# An antibody Fv against a Winoviridae structural protein

The binder covered a helical surface on a structural protein from Winoviridae. Stretches near both ends of the target chain formed this surface, with hydrophobic side chains lying among polar and charged ones. All structures and binding outcomes here were computed, and none came from an assay.

Target sequence: MAFNFDRKIKEFKLAKATLPTIIGNIAKRHFVQSFRDGGFTEDALDPWKARKRGDKSDRNTRTARAILVKTGHLRRSIRVRVASFDKIEIGAYGVPYAKFHNNGGGKLPKRKFIGHSNALNKKIQSRINKEIKSIL

Starting binder: VH: QVQLVQSGAEVKKPGSSVKVSCKVSGGTFTDYFLNWVRQAPGQGLEWMGRILPEDGVTNYAQKFQGRVTITADESTSTAYMELSSLRSEDTAVYYCARDDTFNALAIWGQGTMVTVSS VL: DIQMTQSPSSLSASVGDRVTITCQASQDVYGLVNWYQHKPGKAPNLLISDADELQTGVPSRFSGSGSGTHFTFTISSLQPEDIATYYCQHSSFILLYTFGQGTKLEIK

Structure prediction before any mutation:
């Protein structure tokens, strides 16, 4: 008696080709989402401190525009560098001031947008489990 | 606020091709799957395929494999769906849709009516 | 291929009624089921993701539940603006995307 594995083989080949990219993009979206949330989620959302009481001290549109440009540039610098079954690397690349925003330092308040996250790890694990179980 | 704006309605003859555009504005383009879904008159929603613009990875529904080509132009933040060898049953409203919640189609274009008639 | 079978195909109900629509998957889909509202002349609108996660801005009268192969979409108190066709959808990166046939909801 022959058992046809053709569908299962196709499903596993698709999983091998796509899951590293999926995992990388889940992580990238989590980090980029910090800019929409105004904070970073490790276990729960940890909001960034408000900028000078709702921007009262930032009435200069030139200063507000410069901060928006830097935030947008920083957000766009987050990339998946490697997405393979062996390794997934994600970071902020080509932006020398990124670590000062993320960690705080000098004259910049801490605006964490990337790093360790239990919430991210749980989202990745849950999605992988659901996707793999669907083809077993 | 992300918005998806599609190209205008088209009238096509059987055997020809149609190419519908979907421009993404108000957000990032490259790191979300952009999907194409159609609805023929009196019929339900039908998923056609998707692209991840960042690396050009595409997936197509088996029904459309060989007839549909989905592409993305990062410089204009625009995705395209081309359907070839058109038949009258390809008359439909074609939607682009984006997955902001990962695999749920949260943001939709306004739709593009494609009419295939001799 | 995953198949999603909706029931009923059409439904007529009165304002204030509790409305229930079901979706049956051809295999266990591990809660990867979304629900959309589609009004004539408009784009579809995502209401619920992952079986039971209500989208931001969607009224609380909408809800979803289910597991395995059986999923339920409920409107607790039907409003006139809820006239639409409703779709379930299985969505998966590996098995891709499948819509149910739709349920047309009308007001008596």
């Amino acid at each position: 008696m022959a058992f046809n594995f053709d569908r299962k083989i196709k499903e596993f080949k698709l999983a091998k080709a796509t899951l590293p990219t999926i995992i990388g993009n889940i992580a990238k979206r989590h980090f980029v989402q910090s800019f929409r949330d105004g904070g970073f989620t490790e276990d729960a959302l940890d909001p960034w401190k408000a900028r000078k009481r709702g921007d009262k001290s930032d009435r200069n549109t030139r200063t507000a525009r410069a901060i928006l440009v830097k935030t947008g540039h920083l957000r766009r610098s987050i990339r998946v560098r490697v997405a393979s079954f062996d390794k997934i690397e994600i970071g902020a690349y080509g932006v020398p001031y990124a670590k000062f925003h993320n960690n705080g330092g000098g004259k910049l308040p801490k605006r964490k947008f990337i790093g360790h996250s239990n919430a991210l790890n749980k989202k990745i694990q849950s999605r992988i489990n659901k996707e793999i179980k669907s083809i077993l | 606020q992300v918005q998806l704006v599609q190209s205008g309605a088209e009238v096509k003859k059987p055997g020809s091709s149609v190419k519908v555009s979907c421009k993404v504005s108000g957000g990032t383009f490259t790191d979300y799957f952009l999907n194409w879904v159609r609805q023929a008159p009196g019929q339900g929603l039908e998923w056609m395929g998707r692209i991840l613009p960042e690396d050009g990875v595409t997936n197509y529904a088996q029904k459309f494999q060989g007839r549909v080509t989905i592409t993305a132009d990062e410089s204009t933040s625009t995705a395209y769906m081309e359907l070839s060898s058109l038949r009258s049953e390809d008359t439909a409203v074609y939607y682009c849709a984006r997955d902001d919640t990962f695999n749920a189609l949260a943001i939709w274009g306004q739709g593009t009516m494609v009419t295939v008639s001799s | 291929d995953i198949q999603m079978t909706q029931s009923p195909s059409s439904l007529s109900a009165s304002v204030g009624d509790r409305v229930t629509i079901t979706c049956q998957a051809s295999q266990d889909v591990y809660g990867l089921v979304n629900w959309y509202q589609h009004k004539p002349g408009k784009a579809p609108n995502l209401l619920i993701s992952d079986a039971d996660e209500l989208q931001t801005g969607v009224p609380s009268r909408f809800s979803g539940s289910g597991s395995g192969t059986h999923f339920t979409f409920t409107i607790s108190s039907l409003q006139p603006e809820d006239i639409a066709t409703y779709y379930c959808q299985h969505s998966s990166f590996i098995l891709l995307y499948t819509f149910g046939q739709g349920t047309k909801l009308e007001i008596k």

Binder residues are marked HC (heavy chain) or LC (light chain), and unmarked residues belong to the target. Numbering is sequential along each chain. Each trial was compared with the reference, the best design up to that point.

## The hydrophobic contacts and the HC loops

Trial 1 substituted HC L to Y at position 52, HC F to L at 102 and LC L to Y at 32. HC L52 had grazed target T21 and N25, HC F102 lay against I26 and R29, and LC L32 against K130. This binder was predicted to underperform the reference by far. No reliable pose emerged, leaving the cause unclear.

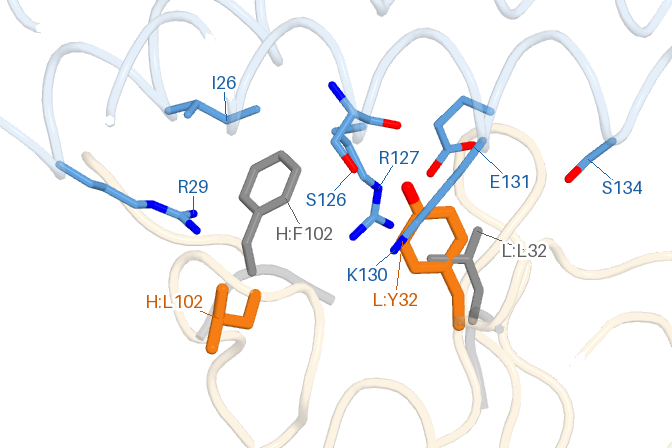
HC F to L at 102 and LC L to Y at 32, overlaid on the reference pose near target I26, R29 and K130, with old side chains gray, new ones orange and target residues blue. Here and below, any dashes link polar atoms that lie close in one sampled model; a bond that most other predictions lack is treated as absent in the text.

Trial 2 substituted LC Y to E at position 30, F to L at 93 and I to L at 94. LC Y30 had covered target K130, K133 and S134. LC F93 touched I22, LC I94 touched A15, L19 and I135, and both held E131 through packing and backbone hydrogen bonds. Predicted binding was severely impaired. The variant could not be placed confidently, so no single substitution could be blamed.

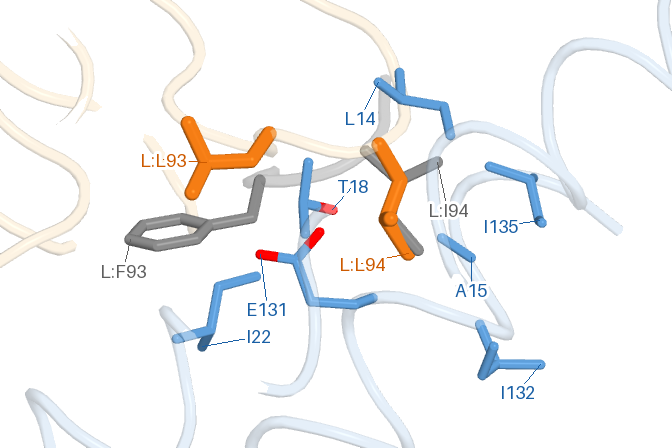
LC I to L at 94 and F to L at 93, with target A15, I22, E131 and I135.

Trial 3 substituted HC D to N at position 55, T to P at 101 and N to G at 103. HC D55 had brushed target T21, HC N103 brushed R127, and HC T101 had no lasting contact. The variant gained greatly in predicted affinity and became the reference.

The pose shifted. HC P101 packed against N25, I26 and R29, HC N55 hydrogen-bonded to the A17 backbone, and HC G103 still only brushed R127. HC D31 and HC Y32 moved from R29 to N25, while HC F33 reached T18. Proline may have stiffened the loop while supplying a compact packing surface, though its contribution was not isolated.

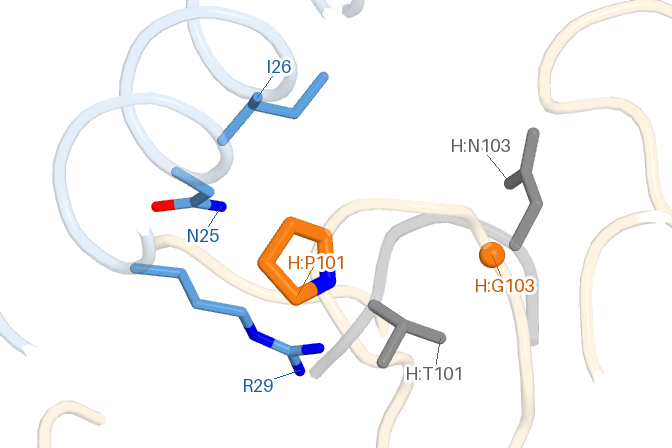
HC T to P at 101 and N to G at 103 near target N25, I26 and R29, with the old binder overlaid on the new pose.

## The LC loops and the edges of the site

Trial 4 substituted LC S to G at position 91, S to Y at 92 and I to L at 94. LC S91 had skimmed target R127, LC S92 hydrogen-bonded to E131, and LC I94 touched E11, A15, E131 and I135. This binder fell far below the reference in modelled binding. Its pose was uncertain, but tyrosine may have been too bulky to replace serine beside E131.

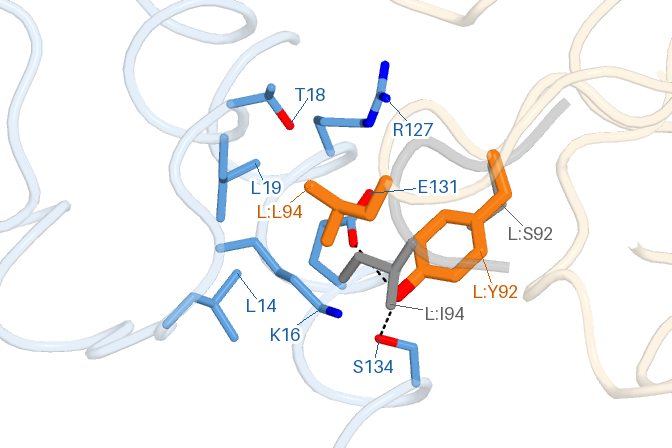
LC I to L at 94 and S to Y at 92, with target L14, E131 and S134.

Trial 5 substituted HC D to T at position 31, LC Y to S at 30 and LC F to N at 93. HC D31 had made a backbone hydrogen bond to target N25, LC Y30 covered K130, K133 and S134, and LC F93 touched I22, R127 and E131. Computed binding was impaired. HC T31 added a hydrogen bond to N25 and LC N93 one to T18, but LC S30 lost S134 and LC N93 stopped packing against R127 and E131. The polar gains apparently did not repay the lost aromatic packing.

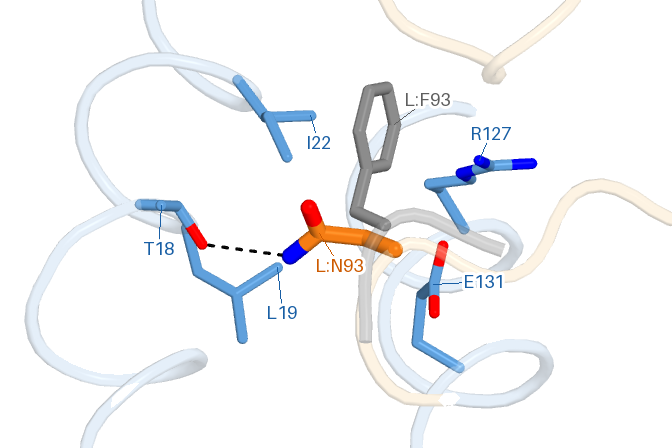
LC F to N at 93, with target T18, I22, R127 and E131.

Trial 6 substituted HC L to I at position 34, LC Y to S at 30 and LC S to Y at 92. HC L34 had no stable target contact, LC Y30 covered K130, K133 and S134, and LC S92 bonded to E131. The variant lost much of its predicted affinity. It had no dependable pose, as in trial 4, again casting suspicion on LC Y92.

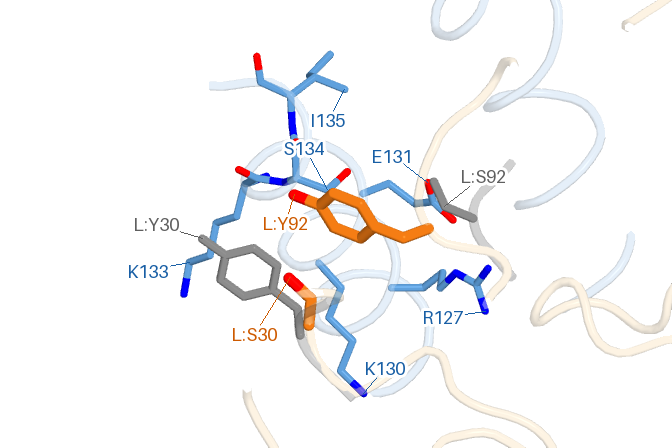
LC S to Y at 92 and Y to S at 30, overlaid on the reference pose near target K130, E131 and S134.

Trial 7 substituted HC T to D at position 28, L to N at 52 and D to Q at 100. HC T28 had grazed target K28, HC L52 rested on T21, and HC D100 formed a salt bridge with R29. This binder was predicted to underperform the reference. HC D28 gained a salt bridge with K28, but the R29 bridge disappeared, HC N52 scarcely reached T21, and neighbouring hydrogen bonds to T21 and A17 were lost. These losses probably outweighed the new charge pair.

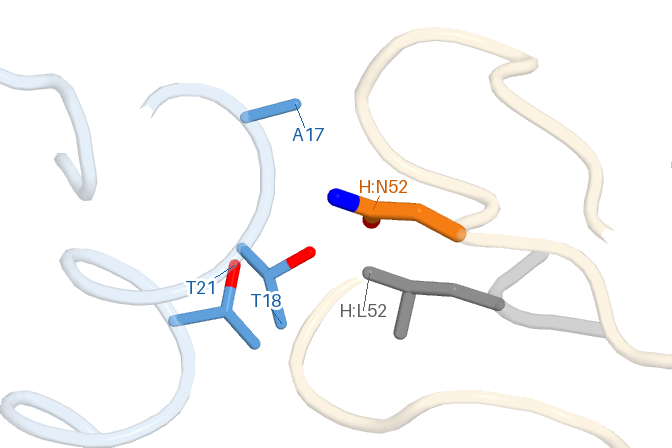
HC L to N at 52, with target A17, T18 and T21.

## Around HC 101, LC 30 and LC 93

Trial 8 substituted HC P to T at position 101, LC Y to N at 30 and LC L to P at 96. HC P101 had touched target N25, I26 and R29, LC Y30 covered K130, K133 and S134, and LC L96 brushed L14. Modelled binding was badly impaired. No pose was trustworthy, though restoring threonine plausibly gave up the proline's packing.

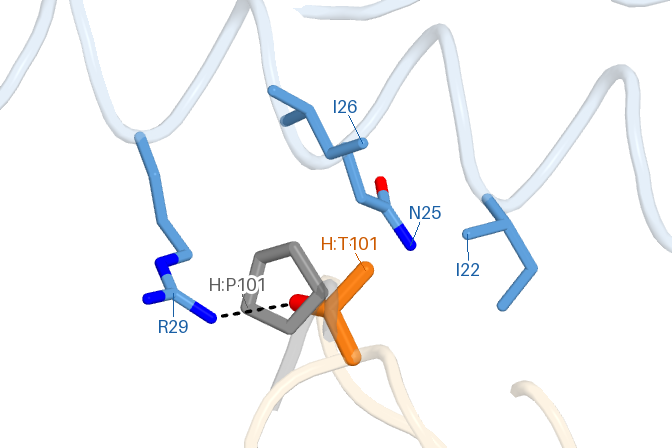
HC P to T at 101, with target N25, I26 and R29.

Trial 9 substituted HC L to I at position 34, LC Y to E at 30 and LC S to G at 91. HC L34 had no steady partner, LC Y30 covered target K130, K133 and S134, and LC S91 skimmed R127. The variant lost heavily in predicted affinity. LC E30 kept the tyrosine's partners without forming a salt bridge to either lysine, and LC G91 gained a backbone hydrogen bond to R127. The local contacts did not explain the drop, but lost HC contacts with T18, T21 and N25 may have contributed.

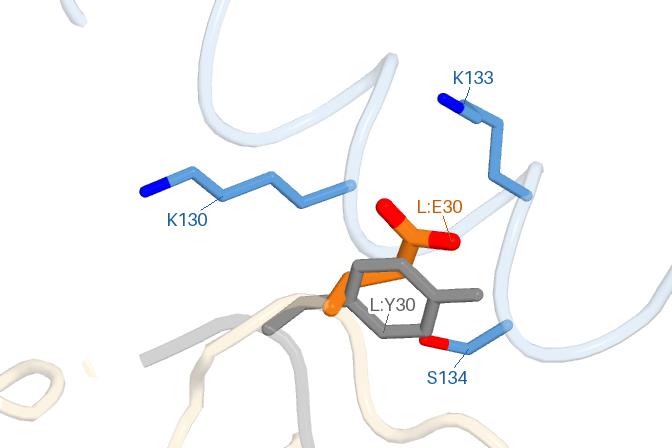
LC Y to E at 30, with target K130, K133 and S134.

Trial 10 substituted HC T to S at position 28, HC D to T at 31 and LC F to N at 93. HC T28 had grazed target K28, HC D31 bonded to N25, and LC F93 touched I22, R127 and E131. This binder trailed the reference in computed binding. HC T31 kept the backbone bond, and LC N93 hydrogen-bonded to T18 and E131, but neither LC N93 nor LC L32 packed against R127. As in trial 5, the phenyl ring seemed the better fit.

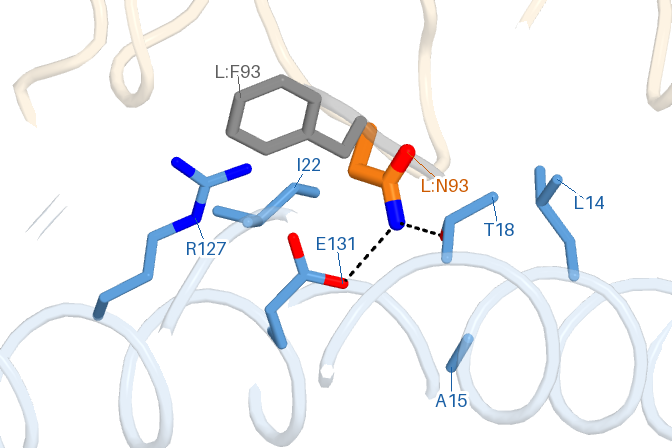
LC F to N at 93, with target T18, I22, R127 and E131.

Trial 11 substituted HC P to T at position 101, LC S to D at 91 and LC F to H at 93. HC P101 had rested on target N25, I26 and R29, LC S91 skimmed R127, and LC F93 touched I22, R127 and E131. Predicted binding was strongly impaired. No convincing pose was found, but making these packing residues more polar was a possible cause.

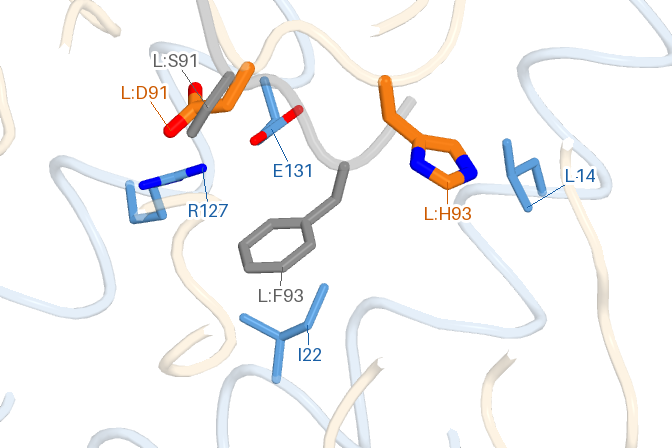
LC F to H at 93 and S to D at 91, overlaid on the reference pose near target I22, R127 and E131.

Trial 12 substituted HC N to D at position 55, LC Y to F at 30 and LC I to T at 94. HC N55 had bonded to the target A17 backbone, LC Y30 covered K130, K133 and S134, and LC I94 touched E11, A15, E131 and I135. The variant suffered a large loss of computed affinity. The pose was unresolved. Aspartate's inability to donate a hydrogen bond, or threonine's smaller nonpolar surface, could have mattered.

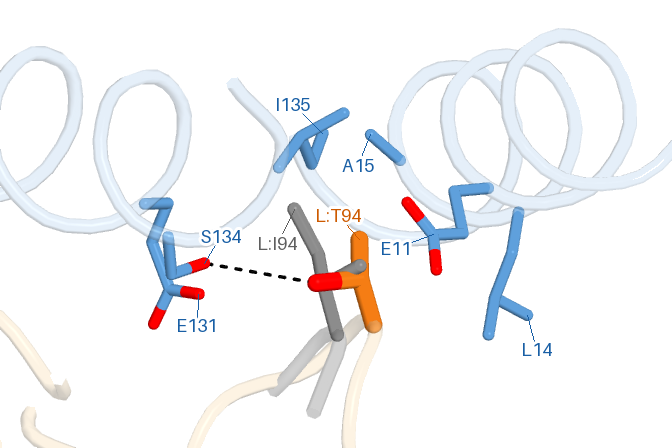
LC I to T at 94, with target E11, A15, E131 and I135.

## CDR-L3 and the HC loops

Trial 13 substituted HC D to T at position 31, LC I to L at 94 and LC L to I at 95. HC D31 had made a backbone bond to target N25, LC I94 touched E11, A15, E131 and I135, and LC L95 touched S134 and I135. This binder was predicted to outperform the reference, and replaced it.

HC T31 added packing against T21 and a hydrogen bond to N25. LC L94 exchanged E11 for L14 and made a backbone bond to E131, while LC I95 kept only S134. Elsewhere, LC D1 formed a salt bridge with R7. Better nonpolar matching may have helped, but HC T31 and LC L94 had both appeared in losing variants, so the accompanying substitutions evidently mattered.

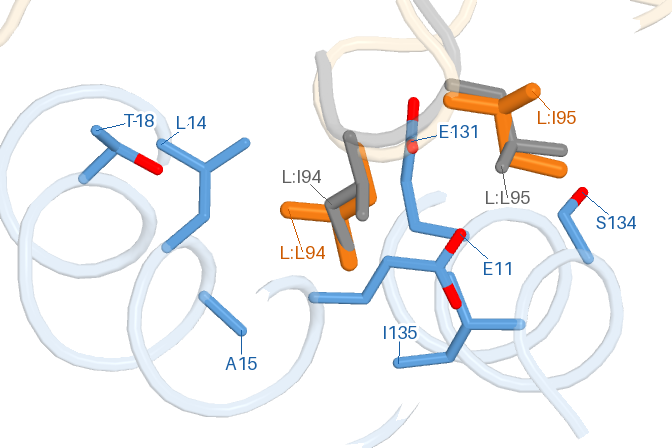
LC I to L at 94 and L to I at 95, with target L14, A15, E131, S134 and I135.

Trial 14 substituted HC Y to D at position 32, HC F to L at 102 and LC S to P at 91. HC Y32 had rested on target N25, HC F102 touched I26 and R127, and both HC F102 and LC S91 made backbone bonds to R127. Modelled binding was greatly impaired. No pose could be trusted, though losing aromatic surface or constraining the LC loop might have been responsible.

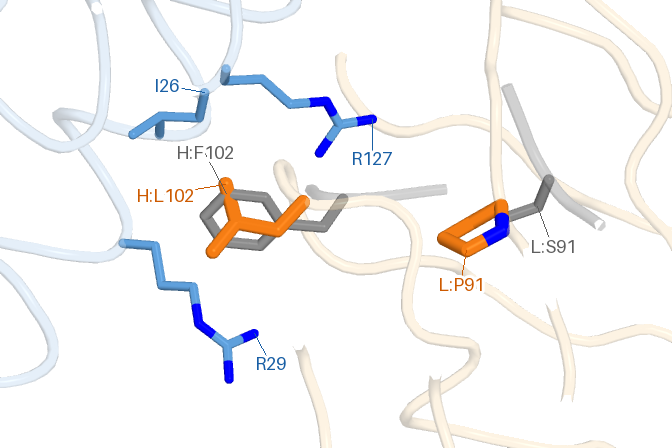
HC F to L at 102 and LC S to P at 91, with target I26, R29 and R127.

Trial 15 substituted HC V to R at position 57, HC P to M at 101 and LC S to R at 91. HC V57 had brushed target L14, A17 and T18, HC P101 touched N25, I26 and R29, and LC S91 bonded to R127. The variant's predicted affinity fell sharply. Its placement was uncertain, leaving repulsion from R127 and loss of proline's rigidity as possibilities only.

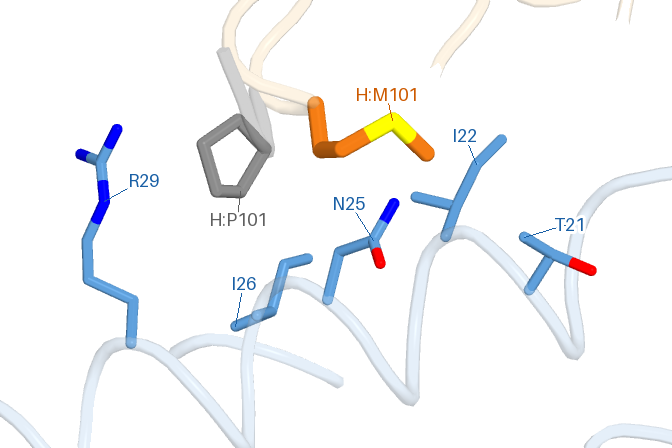
HC P to M at 101, overlaid on the reference pose near target N25, I26 and R29.

## The whole interface

The best design was that of trial 13, which also carried the substitutions of trial 3. It was predicted to bind far better than the starting binder, with moderate confidence in its modelled interface.

Final binder: VH: QVQLVQSGAEVKKPGSSVKVSCKVSGGTFTTYFLNWVRQAPGQGLEWMGRILPENGVTNYAQKFQGRVTITADESTSTAYMELSSLRSEDTAVYYCARDDPFGALAIWGQGTMVTVSS VL: DIQMTQSPSSLSASVGDRVTITCQASQDVYGLVNWYQHKPGKAPNLLISDADELQTGVPSRFSGSGSGTHFTFTISSLQPEDIATYYCQHSSFLILYTFGQGTKLEIK

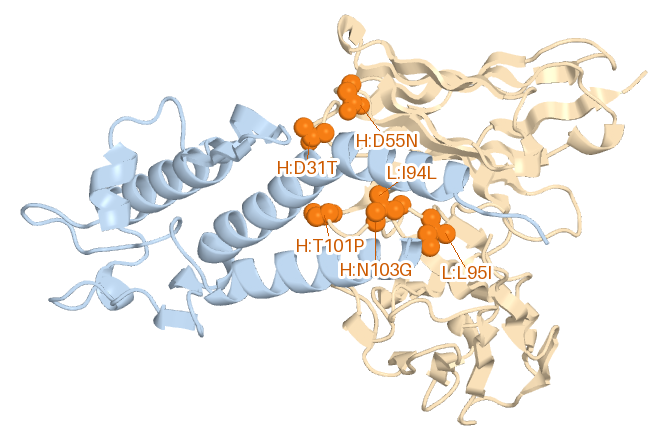
The final complex, with the target pale blue, the binder pale orange and side chains that differ from the start as orange spheres.

The predictions favored a compact proline at HC 101 and phenylalanines at HC 102 and LC 93, together covering target I22, I26 and R127. They also favored an aliphatic side chain at LC 94 against L14, A15 and I135, and tyrosine at LC 30 across K130, K133 and S134. Around this packing, the preferred polar partners were HC T31 for N25, HC N55 for the A17 backbone, acidic HC D100 for R29 and small LC S92 for E131.

The predictions disfavored variants that traded these rings for smaller or more polar side chains, put tyrosine at LC 92, or replaced LC S91, even when new hydrogen bonds appeared. Because substitutions always came in groups, each positional preference remained an inference.